# Fitting an antibody to the S4 domain protein YaaA

Target, bacterial YaaA: MKEQRIKIDTEFIKLDQLLKLSNQVSTGGEAKVCILSEEVKVNGEIETRRGKKIRSGDKVEINGELIVVE

Starting antibody Fv: VH: QVQLVQSGAEVKKPGSSVKVSCKASGGTFNFRQASWVRQAPGQGLEYLGEVKLFTGSTNYNKKFKGRVTITADKSTSTAYMELSSLRSEDTAVYYCARIYLFPPRKGTDDDYWGQGTMVTVSS VL: DVVMTQSPLSLPVTLGQPASISCRSSQSLVNFFGDNLLNWFQQRPGQSPRRLIYKANKRPSGVPDRFSGSGSGTDFTLKISRVEAEDVGVYYCMQDYDEHFTFGQGTKLEIK

Co-folded model of the target and the binder:
């Protein structure tokens, strides 16, 4: 599985913003489509909330790729 | 109904290039990633690479690096695969597919495969 | 690259009898979550491939329960409890653990 590590310097980042920051999508609208289509997992569970707060230590899966938030 | 529709069969000479298209249509299908897989006559499946339609980001099988170019047009939900410097061993059916890491898609658990495009390379 | 090795490459089976196909990977397919990223595909004559198993042992909706997967790490097995005429085709294991997918060589299942 391809891994990407994303360091955040805030307490959290919203899931849709994380998908943009990680180059999985180009826009918030594209992020919403992926999330609402049940194609995104957070810590092994399908996530449908684009505003889900993602913190250091969380792991996000999309399109066969793993995003490790640090 | 969600469908991946590929361009028609092609006959090419050695040394030339071929470009195959793959267009998604129907339903709420989200053709966000396209994988390209080929199968020579009587042989197994071989992965060529993939593209993320939203960003244009690609990943290639190193065997084909330098000869394969995979692109996408997200506005038309279309992916393209171009193979250059063709040889007779490139004769194969070329498939595009949306292959999921985990298939919990609403309404379907299946991957989506195009119908295949036969590319014949002969002199 | 992750090399996927299947055995047998040809599998003649009597209708109604079980069939078993082995797949071995050149490295562990276990990801961070403990999932085994190993898939089984069926390709019937003249058709596109169809996923039968994902994550080593999970069956997508619509796949008959006579198909089951097992194994972990580097050794995996596809089982068909009772072979039916419609099961004729070529079966591929495929890993989606590494950066790009690789397939096994294929196992041709035939009715004898």
């Amino acid at each position: 599985m391809k891994e990407q590590r994303i360091k955040i310097d805030t307490e959290f980042i919203k899931l849709d913003q994380l998908l943009k920051l990680s180059n999985q999508v180009s826009t918030g609208g594209e992020a919403k489509v992926c999330i609402l289509s049940e194609e995104v997992k957070v810590n092994g569970e399908i996530e449908t909330r684009r505003g889900k707060k993602i913190r250091s230590g969380d792991k996000v899966e999309i399109n066969g790729e793993l995003i490790v938030v640090e | 109904q969600v469908q991946l529709v590929q361009s028609g069969a092609e006959v090419k000479k050695p040394g030339s290039s071929v470009k195959v298209s793959c267009k998604a249509s129907g339903g709420t299908f989200n053709f966000r990633q396209a994988s390209w897989v080929r199968q020579a006559p009587g042989q197994g499946l071989e992965y060529l690479g993939e593209v993320k339609l939203f960003t244009g980001s690609t990943n290639y099988n190193k065997k084909f690096k330098g000869r394969v170019t995979i692109t996408a047009d997200k506005s038309t939900s279309t992916a393209y695969m171009e193979l250059s410097s063709l040889r007779s061993e490139d004769t194969a059916v070329y498939y595009c597919a949306r292959i999921y890491l985990f298939p919990p898609r609403k309404g379907t658990d299946d991957d989506y495969w195009g119908q295949g495009t036969m590319v014949t390379v002969s002199s | 690259d992750v090399v996927m090795t299947q055995s047998p490459l040809s599998l003649p089976v009597t209708l109604g009898q079980p069939a078993s196909i082995s797949c071995r990977s050149s490295q562990s397919l276990v990801n961070f979550f403990g999932d085994n990223l190993l898939n089984w595909f069926q390709q019937r004559p003249g058709q596109s491939p169809r996923r039968l198993i994902y994550k080593a042992n999970k069956r997508p909706s619509g796949v008959p329960d006579r198909f089951s997967g097992s194994g972990s790490g580097t050794d995996f097995t596809l089982k068909i409890s009772r072979v039916e005429a419609e099961d004729v085709g070529v079966y591929y294991c495929m890993q989606d653990y590494d950066e790009h997918f690789t397939f096994g060589q294929g196992t041709k299942l035939e009715i004898k």

The site on YaaA combines nonpolar patches around V25, C34 and L66 with acidic residues such as E30, E39 and E65 and the lysines K41 and K59. Numbering runs sequentially along each chain, without an antibody numbering scheme. Every structure and outcome here is computed, not measured in an assay.

## CDR-L1, CDR-H1 and CDR-H3

Light-chain N31 grazes target M1, and light-chain F32 rests on target K59. How do N to I at position 31 and F to W at position 32 together alter the interaction?

Prediction: It is diminished, so the starting design stays. The variant has no reliable pose to explain the loss, and neither swap can be singled out.

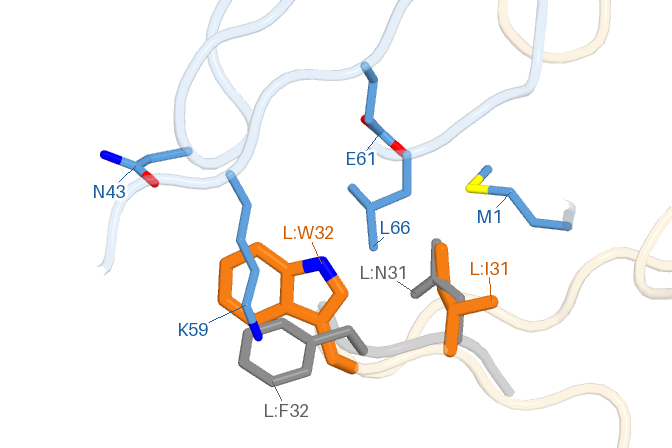
Light-chain N31 to I and F32 to W near target M1, K59 and L66, with old side chains gray, new ones orange and target residues blue. The close-ups each come from a single predicted structure, whose polar contacts are dashed; only those that persist from model to model count as bonds in the text.

Heavy-chain Q33 and Y100 make no steady target contact. With Q to L at position 33 and Y to H at position 100, does binding match, exceed or fall short of the start?

Prediction: It exceeds it, and both swaps carry forward. L33 lies against target N63, while H100 brushes target N63 and G64. A closer fit to this loop may help, though either swap could be responsible.

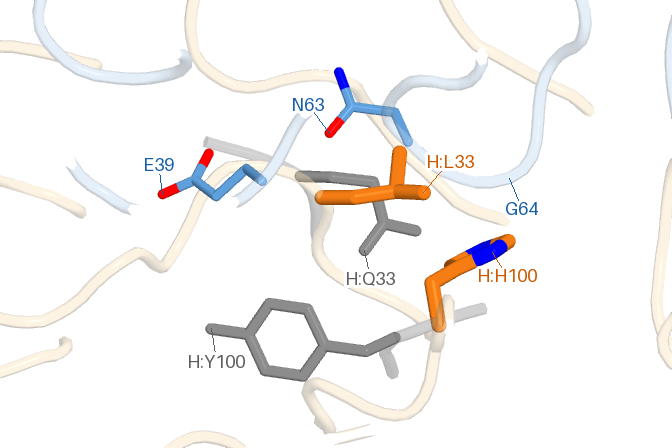
Heavy-chain Q33 to L and Y100 to H near target E39, N63 and G64.

Light-chain N31 still only grazes target M1. What happens to binding with N to F at position 31?

Prediction: It likely drops far below the best design so far. No dependable pose emerges. Both variants with a nonpolar residue here lose, suggesting that the loop prefers a small polar one.

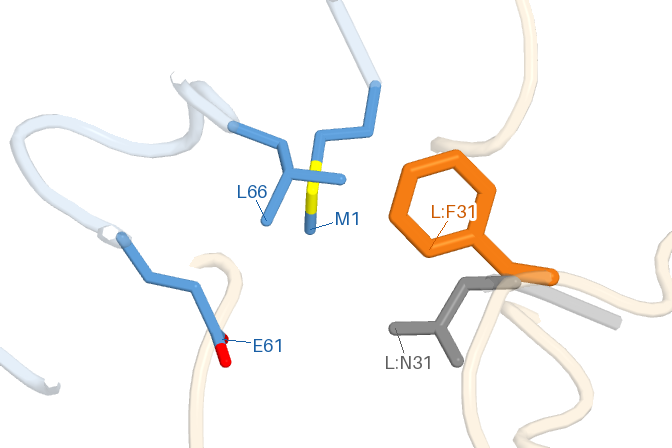
Light-chain N31 to F near target M1, E61 and L66.

## CDR-H2 and CDR-H1 around target C34

Heavy-chain F54 nestles against target V25, E30 and C34, with a backbone hydrogen bond to target S26. How does F to E at position 54 affect the favorability of binding?

Prediction: It goes down sharply, and the pose is uncertain. Glutamate probably gives up nonpolar packing while bringing a negative charge close to target E30.

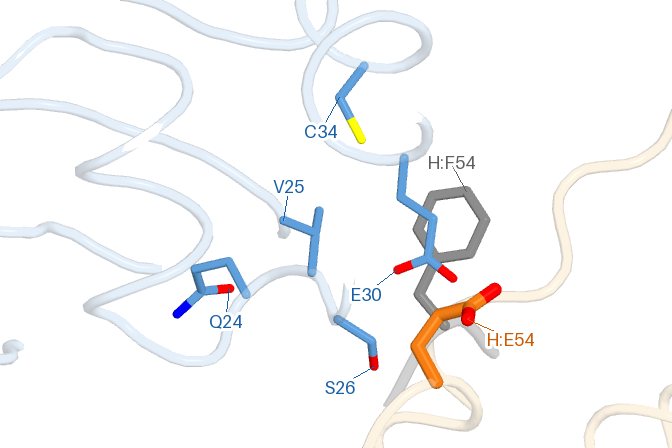
Heavy-chain F54 to E near target V25, E30 and C34.

Good or bad for binding: F to H at heavy-chain position 54, changing the ring that covers target V25 and C34?

Prediction: Very bad. The variant cannot be placed with confidence. A ring alone seems insufficient, perhaps because histidine is smaller and more polar.

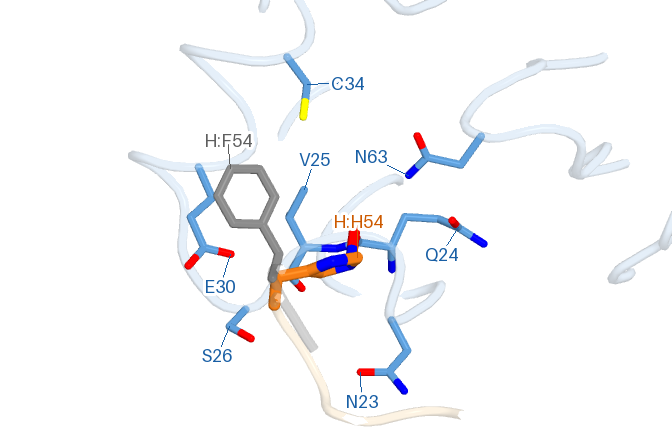
Heavy-chain F54 to H near target V25, S26, E30 and C34.

How does F to N at heavy-chain position 54, replacing that same ring with an amide, alter the interaction?

Prediction: It is greatly diminished, again without a reliable pose. Asparagine is neutral, so charge repulsion is unlikely to be the whole explanation at this position.

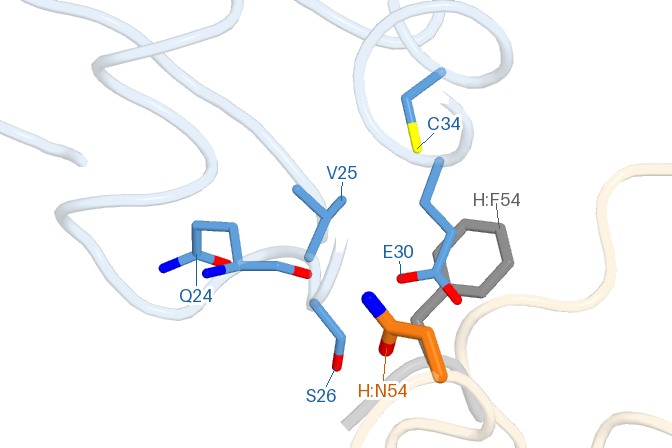
Heavy-chain F54 to N, overlaid on the earlier design's pose, near target V25, E30 and C34.

Heavy-chain R32 lies against target E39 and forms a salt bridge with it. Does R to P at position 32 retain, exceed or fall short of the binding of the best design so far?

Prediction: It falls short, and its pose is unresolved. Proline cannot form the salt bridge and may also distort the loop.

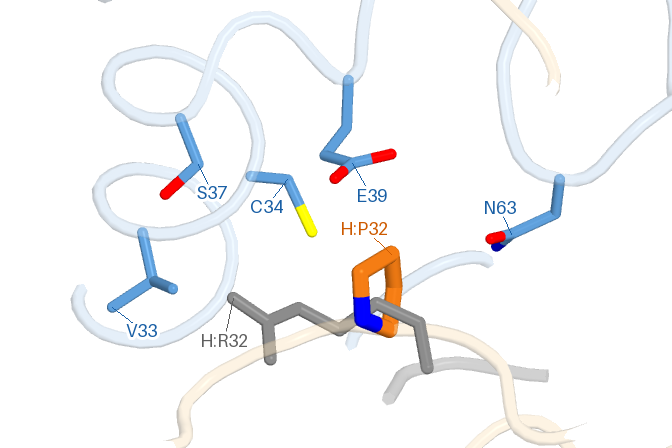
Heavy-chain R32 to P near target C34, S37 and E39.

What happens to binding with R to W at heavy-chain position 32, where arginine pairs with target E39?

Prediction: It likely goes down. W32 presses against target C34, E39 and I62, and heavy-chain R98 picks up a salt bridge to E39. These gains apparently do not repay the loss of arginine's charge pairing at position 32.

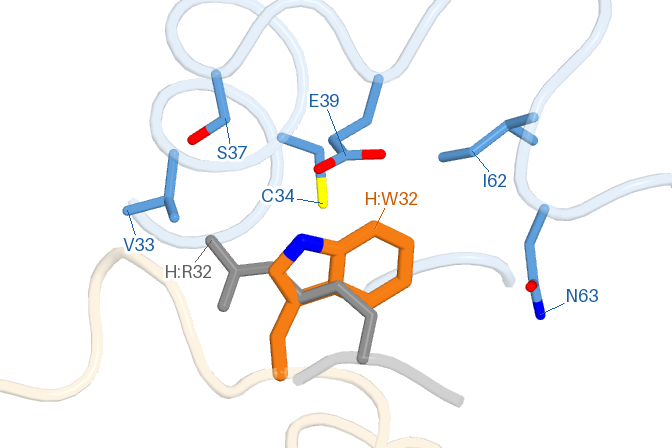
Heavy-chain R32 to W near target C34, E39 and I62.

Heavy-chain F54 remains against target V25, E30 and C34. How does F to S at position 54 affect the favorability of binding?

Prediction: It falls steeply, with no trustworthy pose. Like glutamate, histidine and asparagine, serine probably lacks the broad nonpolar face that suits this patch.

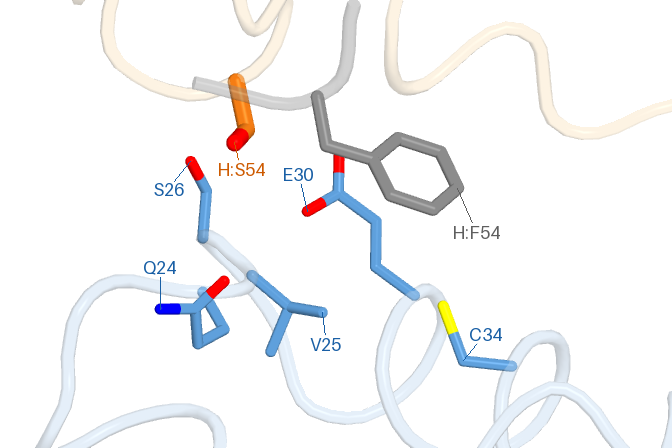
Heavy-chain F54 to S near target V25, E30 and C34.

## CDR-H3 and the CDR-H2 contact with target E65

Heavy-chain P104 has no consistent contact with the target. Good or bad for binding: P to S at position 104?

Prediction: Good, and the swap is kept. S104 only skims target I46, too little to explain the gain. Removing proline's backbone constraint may let the loop settle better.

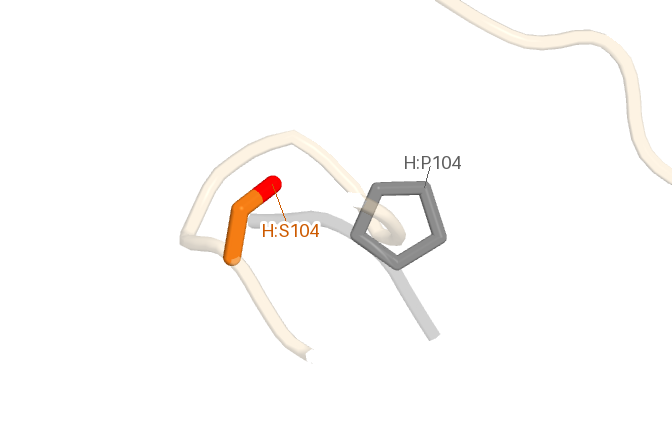
Heavy-chain P104 to S, with no target residue near enough to draw.

Heavy-chain K52 forms a salt bridge with target E65, and heavy-chain P103 rests on target K41 and I46. How do K to R at position 52 and P to Y at position 103 alter the interaction?

Prediction: It is greatly diminished, leaving no credible pose. Arginine preserves the charge, but both new side chains are larger, and either might fit poorly.

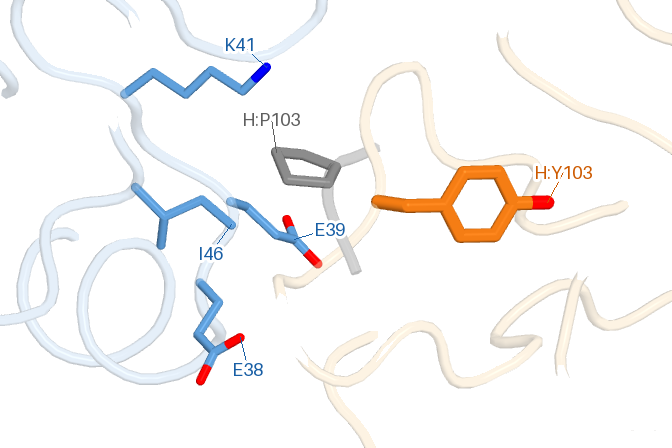
Heavy-chain P103 to Y near target E38, E39, K41 and I46.

Does K to Y at heavy-chain position 52, changing only the partner of target E65, retain, exceed or fall short of the binding of the best design so far?

Prediction: It falls far short, and its placement is uncertain. Losing the salt bridge and adding a bulky ring are both plausible causes.

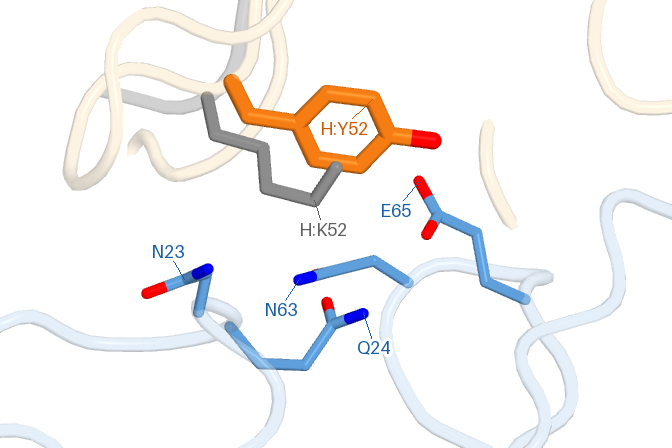
Heavy-chain K52 to Y, overlaid on the earlier design's pose, near target Q24, N63 and E65.

Heavy-chain P103 still rests on target K41 and I46. What happens to binding with P to E at position 103?

Prediction: It likely goes up, making this the best design so far. E103 makes a backbone hydrogen bond with target K41, and heavy-chain F102 gains packing against target K41 and I46. The loop may be seating itself better. Glutamate's charge could also suit the lysine, although no salt bridge appears.

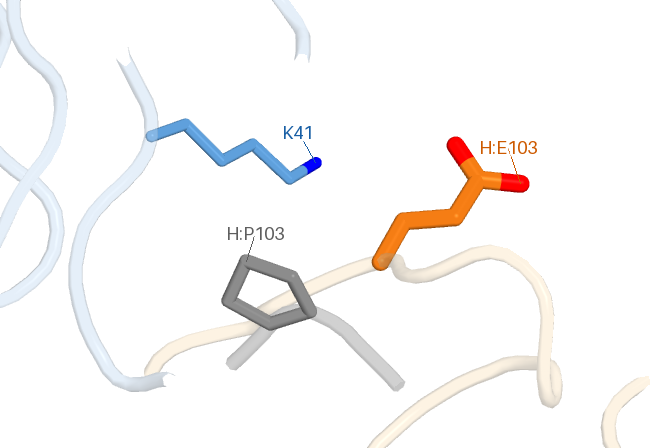
Heavy-chain P103 to E beside target K41, with the earlier binder overlaid on the new pose.

## CDR-L3 and the target's N-terminus

Light-chain Y97 shares a backbone-to-backbone hydrogen bond with target M1. How does Y to R at position 97 affect the favorability of binding?

Prediction: It goes up, and the swap carries forward. R97 keeps the backbone bond and adds a salt bridge to target E3. The benefit probably comes from gaining a charge pair while preserving the existing contact.

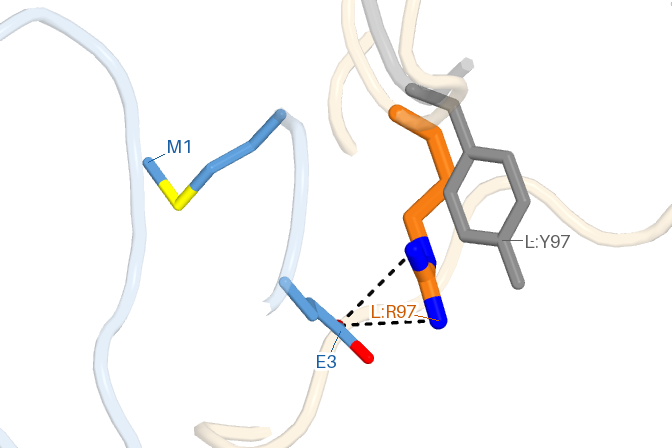
Light-chain Y97 to R near target M1 and E3.

## The heavy-chain loops near target E39 and N23

Heavy-chain F102 lies across target E39, V40, K41 and I46, while heavy-chain R105 has no steady target partner. Good or bad for binding: F to G at position 102 with R to L at position 105?

Prediction: Very bad. G102 merely brushes target M1, E61 and G64, and L105 finds no steady partner. Heavy-chain E103 and S104 now meet target E61, and heavy-chain R98 hydrogen-bonds to target N63. Meanwhile, heavy-chain N30, K52 and H100 lose contacts with target E39, N63 and G64, respectively. Removing the ring may unseat the loop, but neither swap is tested alone.

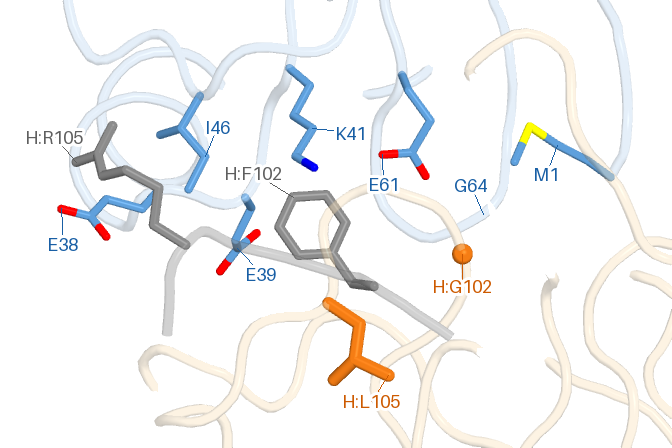
Heavy-chain F102 to G and R105 to L, with target E39, K41, I46 and E61.

Heavy-chain S57 lightly touches target N23. How does S to A at position 57 alter the interaction?

Prediction: It is essentially unaltered, and serine stays. A57 makes the same glancing contact, suggesting that the hydroxyl contributes little.

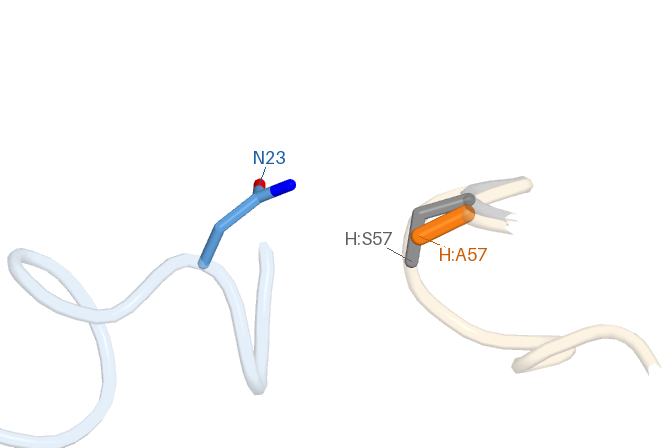
Heavy-chain S57 to A beside target N23.

Heavy-chain R32 still pairs with target E39. Does R to I at position 32 retain, exceed or fall short of the binding of the best design so far?

Prediction: It falls far short. I32 touches target E39 but cannot pair with its charge. Heavy-chain N30 loses its hold on E39, and light-chain R97 loses its bridge to target E3. New salt bridges from heavy-chain R98 and K106 to target E39 and E38 apparently cannot compensate. As with proline and tryptophan, the missing charge pair is a likely cause.

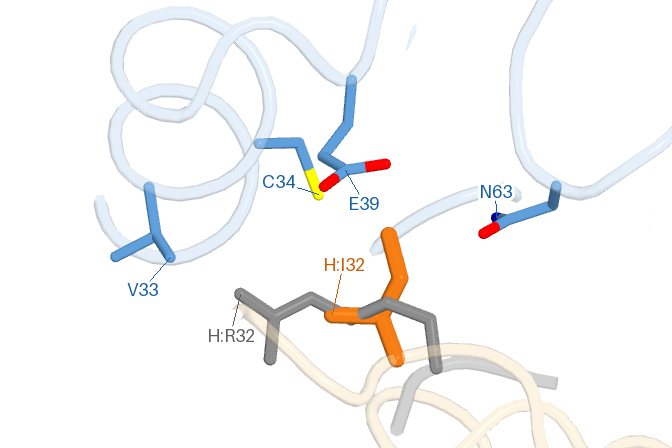
Heavy-chain R32 to I near target V33, C34 and E39.

## The whole interface

The best design overall combines heavy-chain Q to L at position 33, Y to H at 100, P to E at 103 and P to S at 104 with light-chain Y to R at 97. It is predicted to bind far better than the start, with a confidently modelled interface.

Final design: VH: QVQLVQSGAEVKKPGSSVKVSCKASGGTFNFRLASWVRQAPGQGLEYLGEVKLFTGSTNYNKKFKGRVTITADKSTSTAYMELSSLRSEDTAVYYCARIHLFESRKGTDDDYWGQGTMVTVSS VL: DVVMTQSPLSLPVTLGQPASISCRSSQSLVNFFGDNLLNWFQQRPGQSPRRLIYKANKRPSGVPDRFSGSGSGTDFTLKISRVEAEDVGVYYCMQDRDEHFTFGQGTKLEIK

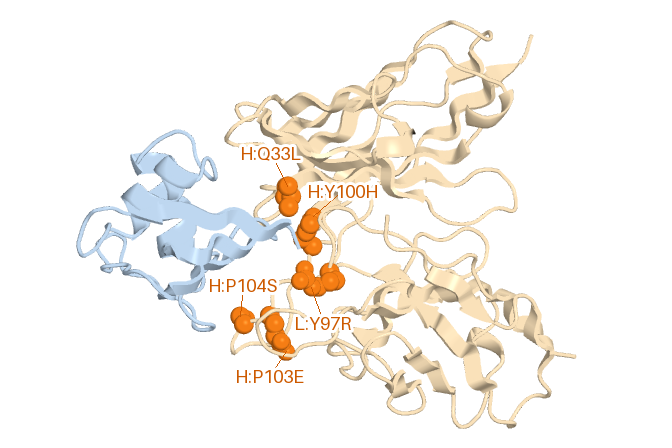
The final complex, with the target pale blue, the binder pale orange and side chains that differ from the start as orange spheres.

Against YaaA, the predictions favor nonpolar rings flanked by well-placed positive charges. Heavy-chain F54 covers target V25 and C34, and heavy-chain F102 spans target E39, V40, K41 and I46, though the evidence for F102 comes from a paired swap. Heavy-chain R32, heavy-chain K52 and light-chain R97 pair with target E39, E65 and E3, respectively.

The predictions also favor heavy-chain L33 and H100 together against target N63 and G64, and glutamate and serine over proline at heavy-chain positions 103 and 104. Heavy-chain position 57 accepts serine or alanine. They argue against polar replacements for heavy-chain F54, uncharged replacements for heavy-chain R32 or K52, and bulky nonpolar residues in place of light-chain N31.